A protein surface that mixes exposed tryptophans and leucines with a cluster of arginines poses a double problem: a binder has to cover greasy side chains while accommodating the charges beside them. The target here, a helicase from Streptomyces, presented such a surface.

Target sequence, possibly a single domain: MEAIDPGWCPLGWDVAWQRCFTLARIHVRAGGALPEAAGDLVVQGEDLGAWVVAQRQGWDKLSPAQQWLLGSTLGLEPAGPEARPGKLTADQKWALNLRAARQFHDREGHLRPGRKHIERLDIDGQPVDIKLGLFLDNTRRRADRLTPERRAALDQLGMRW

Starting minibinder, 65 residues long: PSEEELDEIEEKLFNERRRTMEMIFEIAQKFGIPEEEKKRIMDYGLEVHEKLYEILQELRRERRR

Folding the sequences together gives this model.
């Protein structure tokens, strides 16, 4: 048995996946470059950049035929280990989230993103989407469990508790 | 055709594409077809599907006039 998510349909490719794949293919056949980040290319209401990132991050959940199609027709490769947050240790996840928080703060001058905010990192040339709003909310709820070093790192970025 | 009928046809088109691509993948795997030939066959099938998809989207735009 392959280690595919049991809740994932064994018949493969849902309509949304196929639609995004089709739109990406049409764009590339017209001479366009494949998007690298969320928001880079929106076609018919579909954020193809976000879709591309999701395929690379969730590569192991794709069927072998899907992997072959993405690689052969779009040149996509799986994201590196650090770009797949679900395969990271707890310490690596913390470091990644803090990196996203630092990047947000350096750009915006505060650390008050919306609850659903997603921050894009570049890791080894690959975009990685970090759910920064959720991370900060979860961290506030568990603030009494933080080490002094982790608390201080967020305080330096203007964390609102 | 109604928006519902167009949606149903689009879903059928995607299901046919999926089956075709899975068949190409299986044949290529079982018979060791060279990568260049696999890609060529795949590109032909994808082009046909993409043209049909574009026709469906044009019909949606005409319906909305």
């Amino acid at each position: 048995m392959e280690a595919i998510d049991p809740g994932w349909c064994p018949l493969g490719w849902d309509v949304a996946w196929q639609r995004c794949f089709t739109l990406a293919r049409i764009h590339v056949r017209a001479g366009g470059a494949l998007p690298e980040a969320a928001g880079d290319l929106v076609v018919q209401g579909e954020d193809l950049g976000a879709w591309v990132v999701a395929q690379r991050q969730g590569w192991d959940k794709l069927s072998p035929a899907q992997q072959w199609l993405l690689g052969s027709t779009l040149g996509l490769e799986p994201a590196g280990p650090e770009a797949r947050p679900g395969k990271l240790t707890a310490d690596q996840k913390w470091a990644l989230n803090l990196r996203a928080a630092r990047q947000f703060h350096d750009r915006e001058g505060h650390l008050r993103p919306g609850r659903k905010h997603i921050e894009r990192l570049d890791i080894d040339g690959q975009p990685v989407d970090i759910k920064l709003g959720l991370f900060l909310d979860n961290t506030r709820r568990r603030a009494d469990r933080l080490t002094p070093e982790r608390r201080a790192a967020l305080d330096q970025l203007g964390m609102r508790w | 055709p109604s928006e519902e009928e167009l949606d149903e046809i689009e879903e059928k088109l995607f299901n046919e594409r999926r089956r075709t691509m899975e068949m190409i993948f299986e044949i290529a795997q079982k018979f060791g077809i060279p990568e260049e030939e696999k890609k060529r066959i795949m590109d032909y099938g994808l082009e046909v599907h993409e043209k049909l998809y574009e026709i469906l989207q044009e019909l949606r735009r005409e319906r909305r006039r």

All structures and outcomes below were predicted by computation, and none was measured at the bench.

The binder laid two helices across a site running from the target's W13, W68 and L69, past F21, L23 and I26, with R19, R25 and R29 alongside. Each variant was built on the running best, initially the starting design, and replaced it only if predicted to be better.

The first variant was R17N/M42L. Binder R17 hydrogen-bonded to target Q18 and T22 and lay against F21, while binder M42 covered target W68 and L69. The binder bearing this pair was predicted to stick about as well as the running best. N17 only grazed target Q18, but L42 added target T73, and binder H49 bonded to T22. These gains may have offset the loss of arginine's reach.

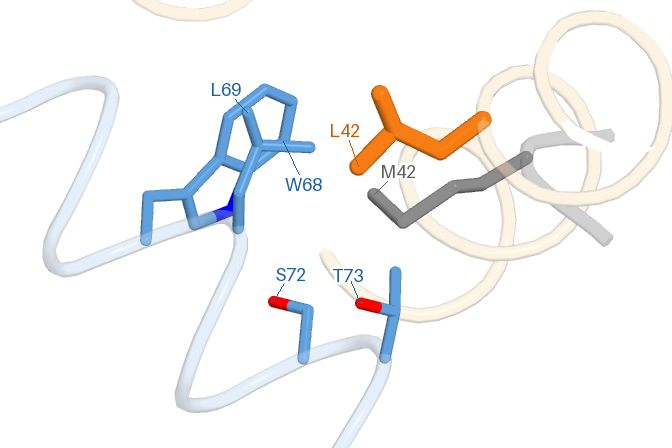
M42L is shown with target W68, L69, S72 and T73, with the old side chain gray, the new one orange and target residues blue. Here and below, any dashes link polar atoms that lie close in one sampled model; the discussion ignores those that don't recur across predictions.

E11W/F14R/K38Y altered residues resting on target V15, on V15, Q18 and R19, and on W68, respectively. In the prediction, the combination seemed to hurt binding badly. No reliable bound arrangement emerged, so contacts could not explain the result, although an arginine near target R19 may have been repelled.

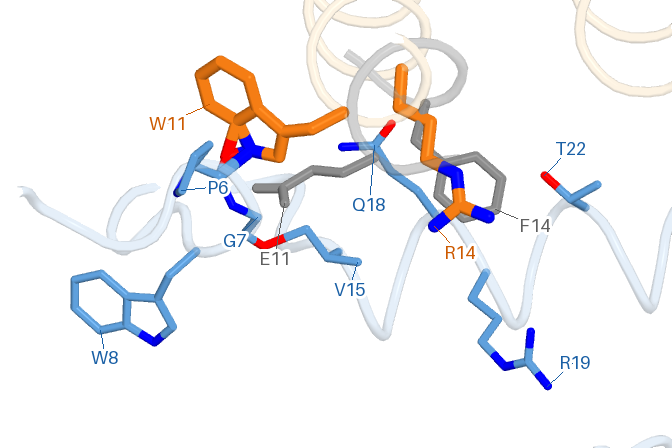
F14R and E11W are shown with target residues including V15, Q18 and R19.

Next came E22Y/E47D. Binder E22 skimmed target L11, W13 and A65, and E47 scarcely reached target R29. The computed outcome for binding was essentially no change. Y22 settled against target W8, C9 and P10, and D47 formed salt bridges with R25 and R29, while contacts with target F21 and T73 were lost elsewhere. New contacts alone did not guarantee progress.

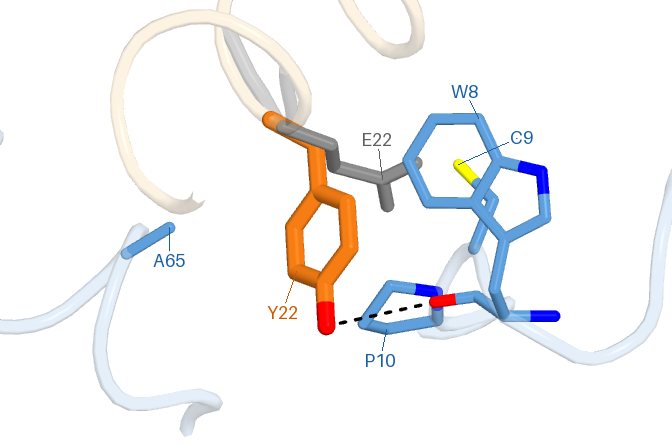
E22Y is shown with target W8, C9, P10 and A65, the old binder overlaid on the new pose.

E10P/F25Y/L46K changed a salt-bridge partner of target R19, a ring lying on target P64, A65 and W68, and a leucine against target F21, R25 and T73. In this variant, the modelled interaction was greatly weakened, and the binder could not be placed with confidence. Proline can disrupt a helix, and burying lysine or a hydroxyl can be costly, so any of the three could have contributed.

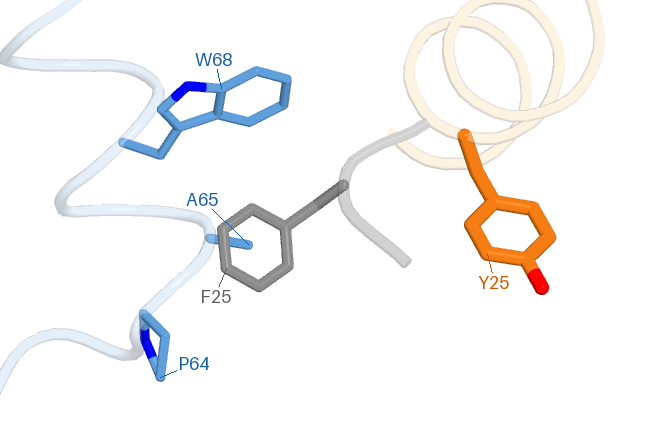
F25Y is shown with target P64, A65 and W68, the variant overlaid on the earlier design's pose.

R17Q/E47D/Y53F revisited binder R17, bonded to target Q18 and T22, and E47, near target R29. Binder Y53 hydrogen-bonded to target R19 and Q44 and leaned on T22, L23 and I26. The variant was classified as affinity-enhancing in the prediction and became the running best. Q17 kept a bond to Q18, D47 paired with target R25 and R29, and F53 stayed on L23 and I26 while binder Q57 bonded to Q44. A plain ring and a well-placed acid plausibly suited this region, though no substitution could be credited alone.

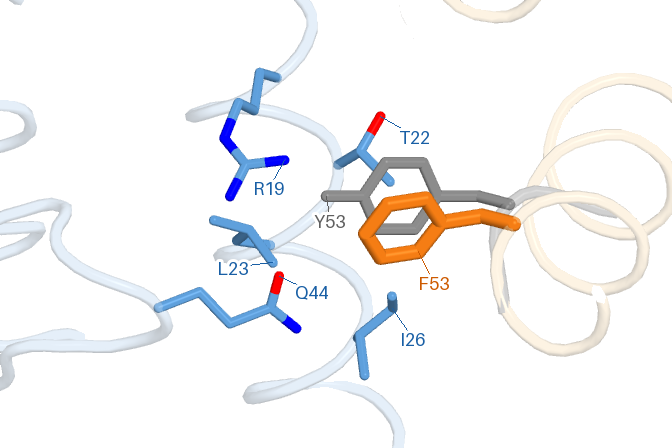
Y53F is shown with target R19, T22, L23, I26 and Q44.

In F14N/D43E, the outgoing phenylalanine spanned target V15, Q18, R19 and T22, and the aspartate paired with target R25. This binder was expected to hold on about as well as the running best. N14 retained only V15 and Q18, and E43 hardly reached R25. New contacts elsewhere, including a salt bridge from binder E50 to target R29, may have compensated.

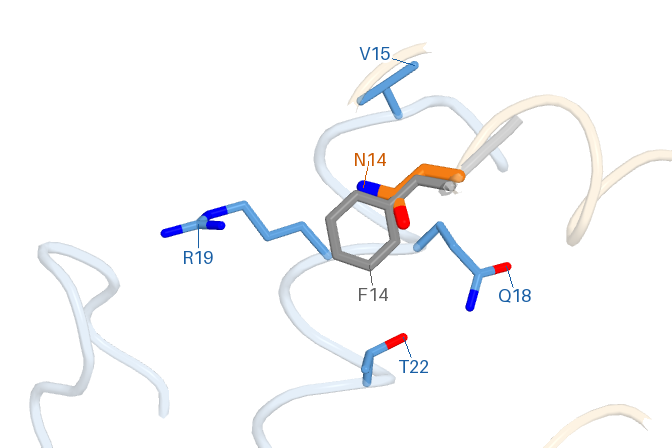
F14N is shown with target V15, Q18, R19 and T22.

E11M/N15Y involved two neighbors of target V15: binder E11 rested on it and N15 brushed it. The substitutions seemed not to matter for predicted binding. Both new side chains merely grazed V15, suggesting that extra hydrophobic surface at this edge found little to cover.

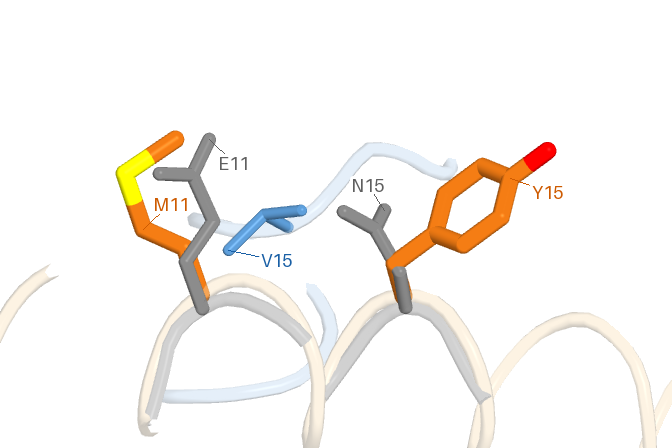
N15Y and E11M are shown with target V15.

R19K/E22I followed. The binder's own R19 had no consistent target contact, and its E22 now lay against target W13. The computed outcome was an improvement in binding, and both substitutions were carried forward. K19 remained unengaged, and I22 rested on W13. A hydrocarbon probably suited the indole ring better than a carboxylate did, although the two substitutions were never separated.

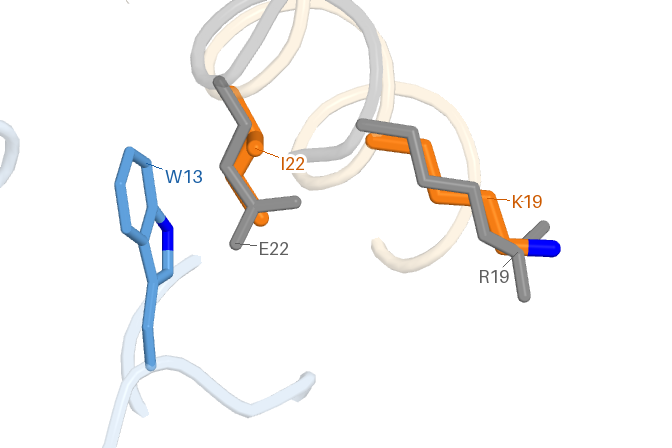
E22I and R19K are shown with target W13.

F14M/R18D/D43F replaced the ring on target Q18, R19 and T22, an arginine along target W13, D14 and Q18, and an acid paired with target R25. The predicted interaction was sharply weakened. M14 kept similar contacts, D18 bonded to the backbone of target W13, and F43 turned to target W68, S72 and T73. Contacts remained plentiful, so charge may have been responsible: a salt bridge was gone, and a new acid sat near target D14.

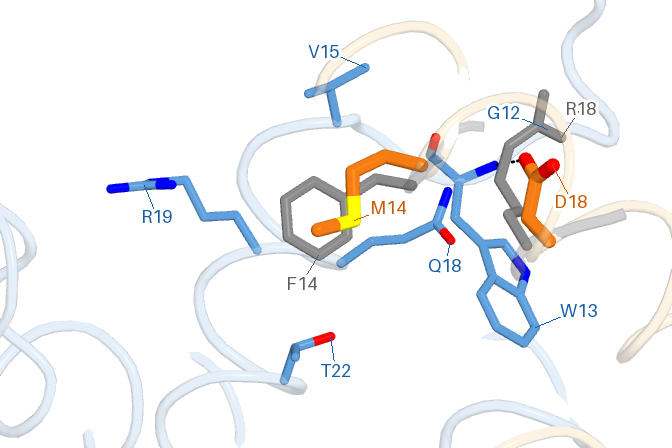
R18D and F14M are shown with target residues including W13, V15, Q18 and R19, the old binder overlaid on the new pose.

In F14Y/K39V/F53E, the original residues touched target Q18, R19 and T22, target W68, and target L23 and I26, respectively. The prediction classed this variant as strongly affinity-reducing. Y14 and V39 kept the same partners, but E53 left L23 and I26 and only skimmed target Q44. Uncovering that hydrophobic pair was the likeliest cost.

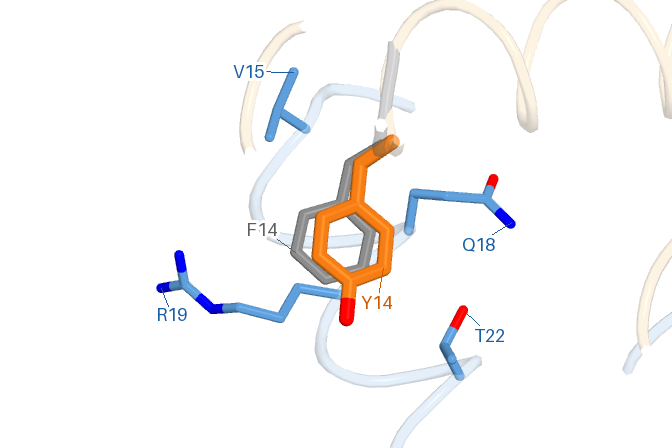
F14Y is shown with target V15, Q18, R19 and T22, the old binder overlaid on the new pose.

K38F/E50Y exchanged a lysine lying on target W68 and a glutamate that rested on target R25 and I26, forming a salt bridge with the former. The resulting binder was predicted to stick far less well than the running best. F38 still met W68, but binder E35 lost its hydrogen bond there, and Y50 retained only I26. The added rings apparently could not repay the lost polar interactions.

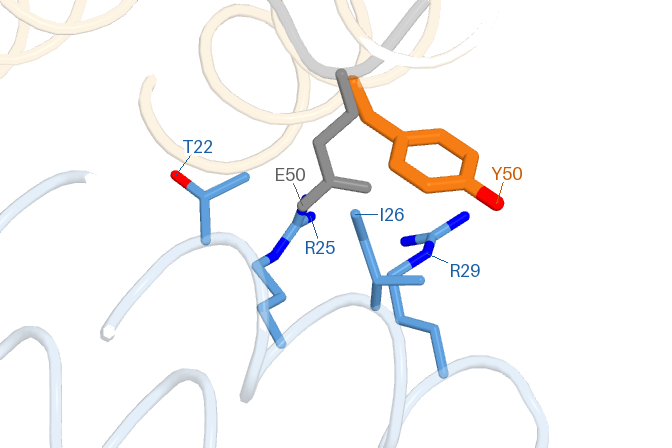
E50Y is shown with target T22, R25, I26 and R29.

M21I/K38L concerned the tryptophans, with binder M21 against target W13 and K38 against target W68. The pair seemed to help predicted binding and joined the running best. I21 reached target L69 as well as W13, L38 stayed on W68, and binder K39 gained contact with target S72. Branched aliphatic side chains, less flexible than methionine or lysine, may have fitted this patch with less loss of freedom.

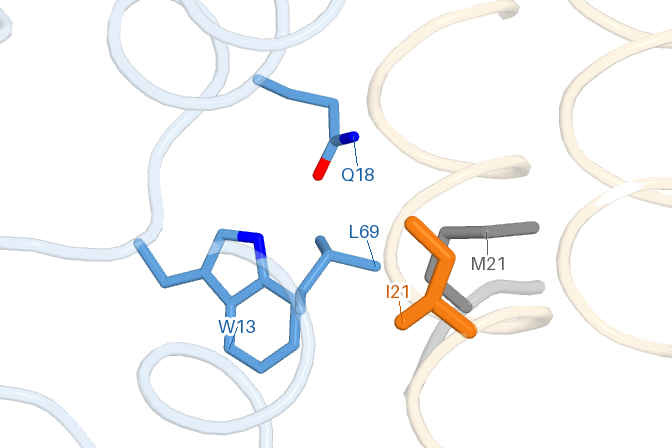
M21I is shown with target W13, Q18 and L69.

Before E11R/F14L/E54I, binder E11 touched target V15, F14 covered V15, Q18, R19 and T22, and E54 had no regular partner. The computed outcome was no appreciable change in binding. R11 scarcely met V15, L14 preserved most of the ring's contacts, and I54 reached target I26. Small gains and losses probably balanced.

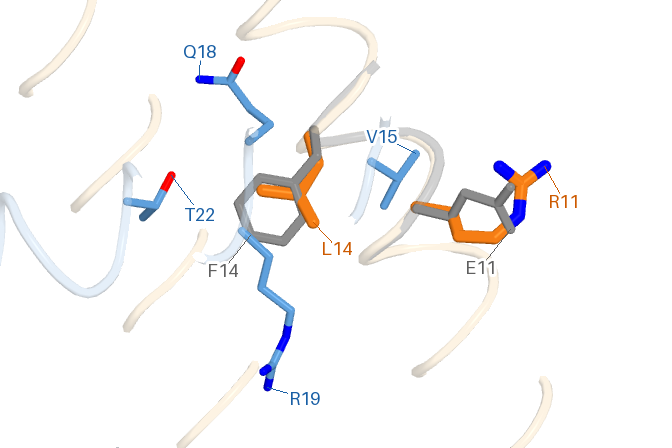
F14L and E11R are shown with target V15, Q18, R19 and T22.

F31L/E35D altered a phenylalanine without lasting target contact and a glutamate that lay on target W68 and hydrogen-bonded to W68 and S72. In this variant, the modelled interaction was preserved. L31 stayed unengaged, and the shorter D35 kept only the bond to W68, suggesting that the link to S72 was dispensable.

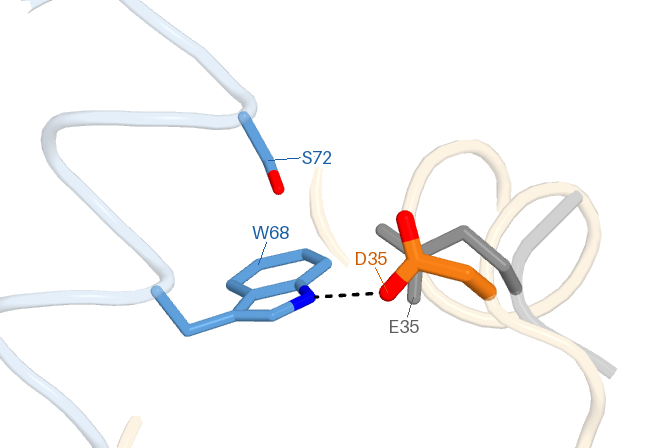
E35D is shown with target W68 and S72.

Q17L/L46E replaced a glutamine bonded to target Q18 and T22 and a leucine nestled against target F21 and R25. The computed classification was strongly affinity-reducing. L17 touched Q18 without hydrogen bonds, while E46 kept both neighbors and gained a salt bridge to R25. That bridge presumably could not offset the lost bonds, the cost of holding a charge against F21, or both.

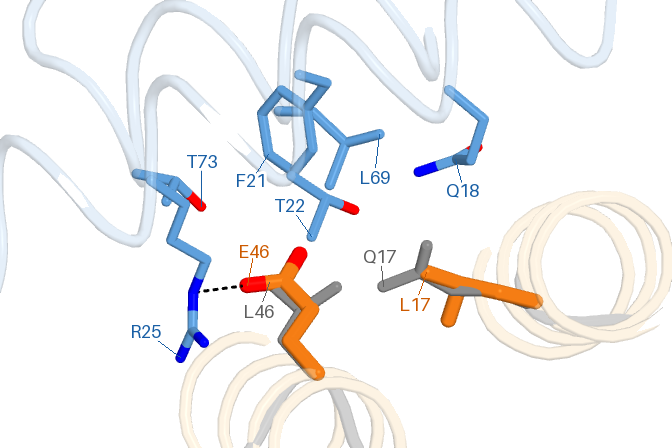
L46E and Q17L are shown with target residues including Q18, F21, T22 and R25.

Q17N/F25H/L46V changed the same two binder residues along with the ring covering target P64, A65 and W68. This binder was expected to hold on much more weakly than the running best. H25 and V46 kept their partners, but N17 hardly reached target Q18, and binder E35 let go of W68. Since N17 had been tolerated in an earlier combination, poorer packing by the polar histidine or smaller valine was a plausible cause.

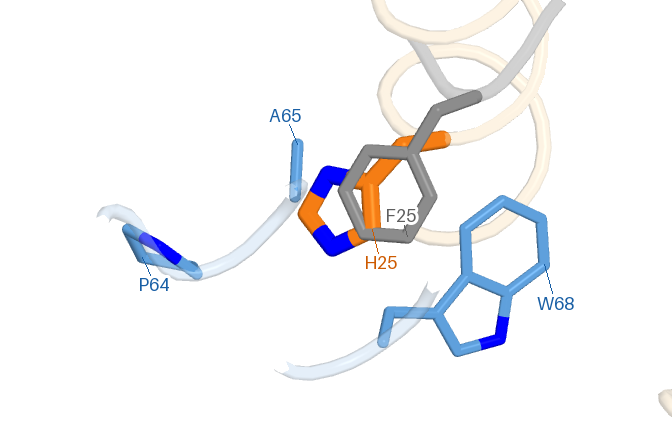
F25H is shown with target P64, A65 and W68.

In E35M/F53H, the outgoing glutamate bonded to target W68 and S72, and the phenylalanine covered target L23 and I26. The pair seemed to hurt predicted binding. M35 touched W68 without hydrogen bonding, H53 made only glancing contacts, and binder Q57 lost its bond to target Q44. Either substitution could have been responsible.

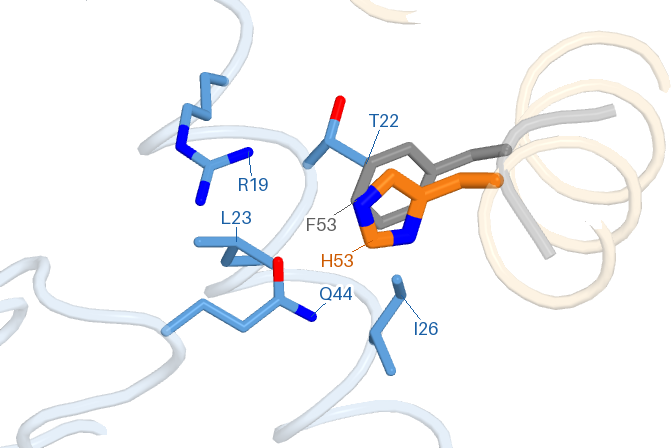
F53H is shown with target R19, T22, L23, I26 and Q44.

The best design overall carried R17Q/R19K/M21I/E22I/K38L/E47D/Y53F. It was predicted to bind far better than the start, with a confidently modelled interface.

Its sequence was: PSEEELDEIEEKLFNEQRKTIIMIFEIAQKFGIPEEELKRIMDYGLDVHEKLFEILQELRRERRR

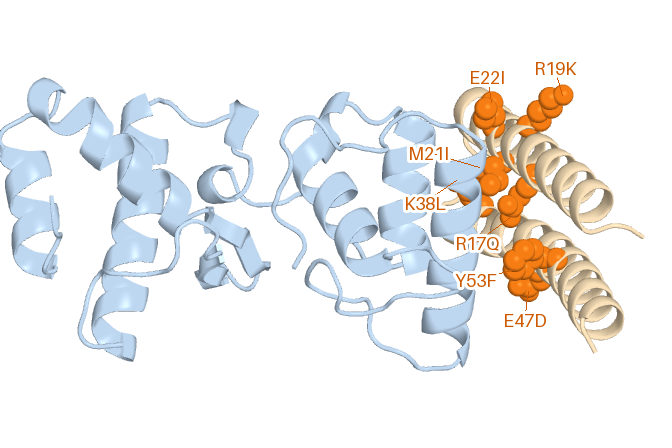
The whole final complex is shown with the target pale blue, the binder pale orange and side chains that differ from the start as orange spheres.

Against this target, the predictions favored nonpolar cover for the hydrophobic patches. Branched aliphatic residues at binder positions 21, 22 and 38 met target W13, L69 and W68, supported by binder F25 and by methionine or leucine at 42. Leucine at 46 suited target F21, and phenylalanine at 53 suited target L23 and I26. Around these, the favored polar groups were acids at binder positions 43, 47 and 50 facing target R25 and R29, glutamine at 17 for target Q18 and T22, and an acid of either length at 35 for target W68. Binder positions 11, 15, 31 and 54 were permissive, and 14 accepted leucine or asparagine.

The predictions disfavored combinations that put charged or polar residues at binder positions 25, 46 or 53, shrank L46, traded the acids at 43 or 50 for aromatic rings, reversed the charge at 18, or placed proline in the first helix. Because substitutions always came in groups, each of these preferences remained an inference.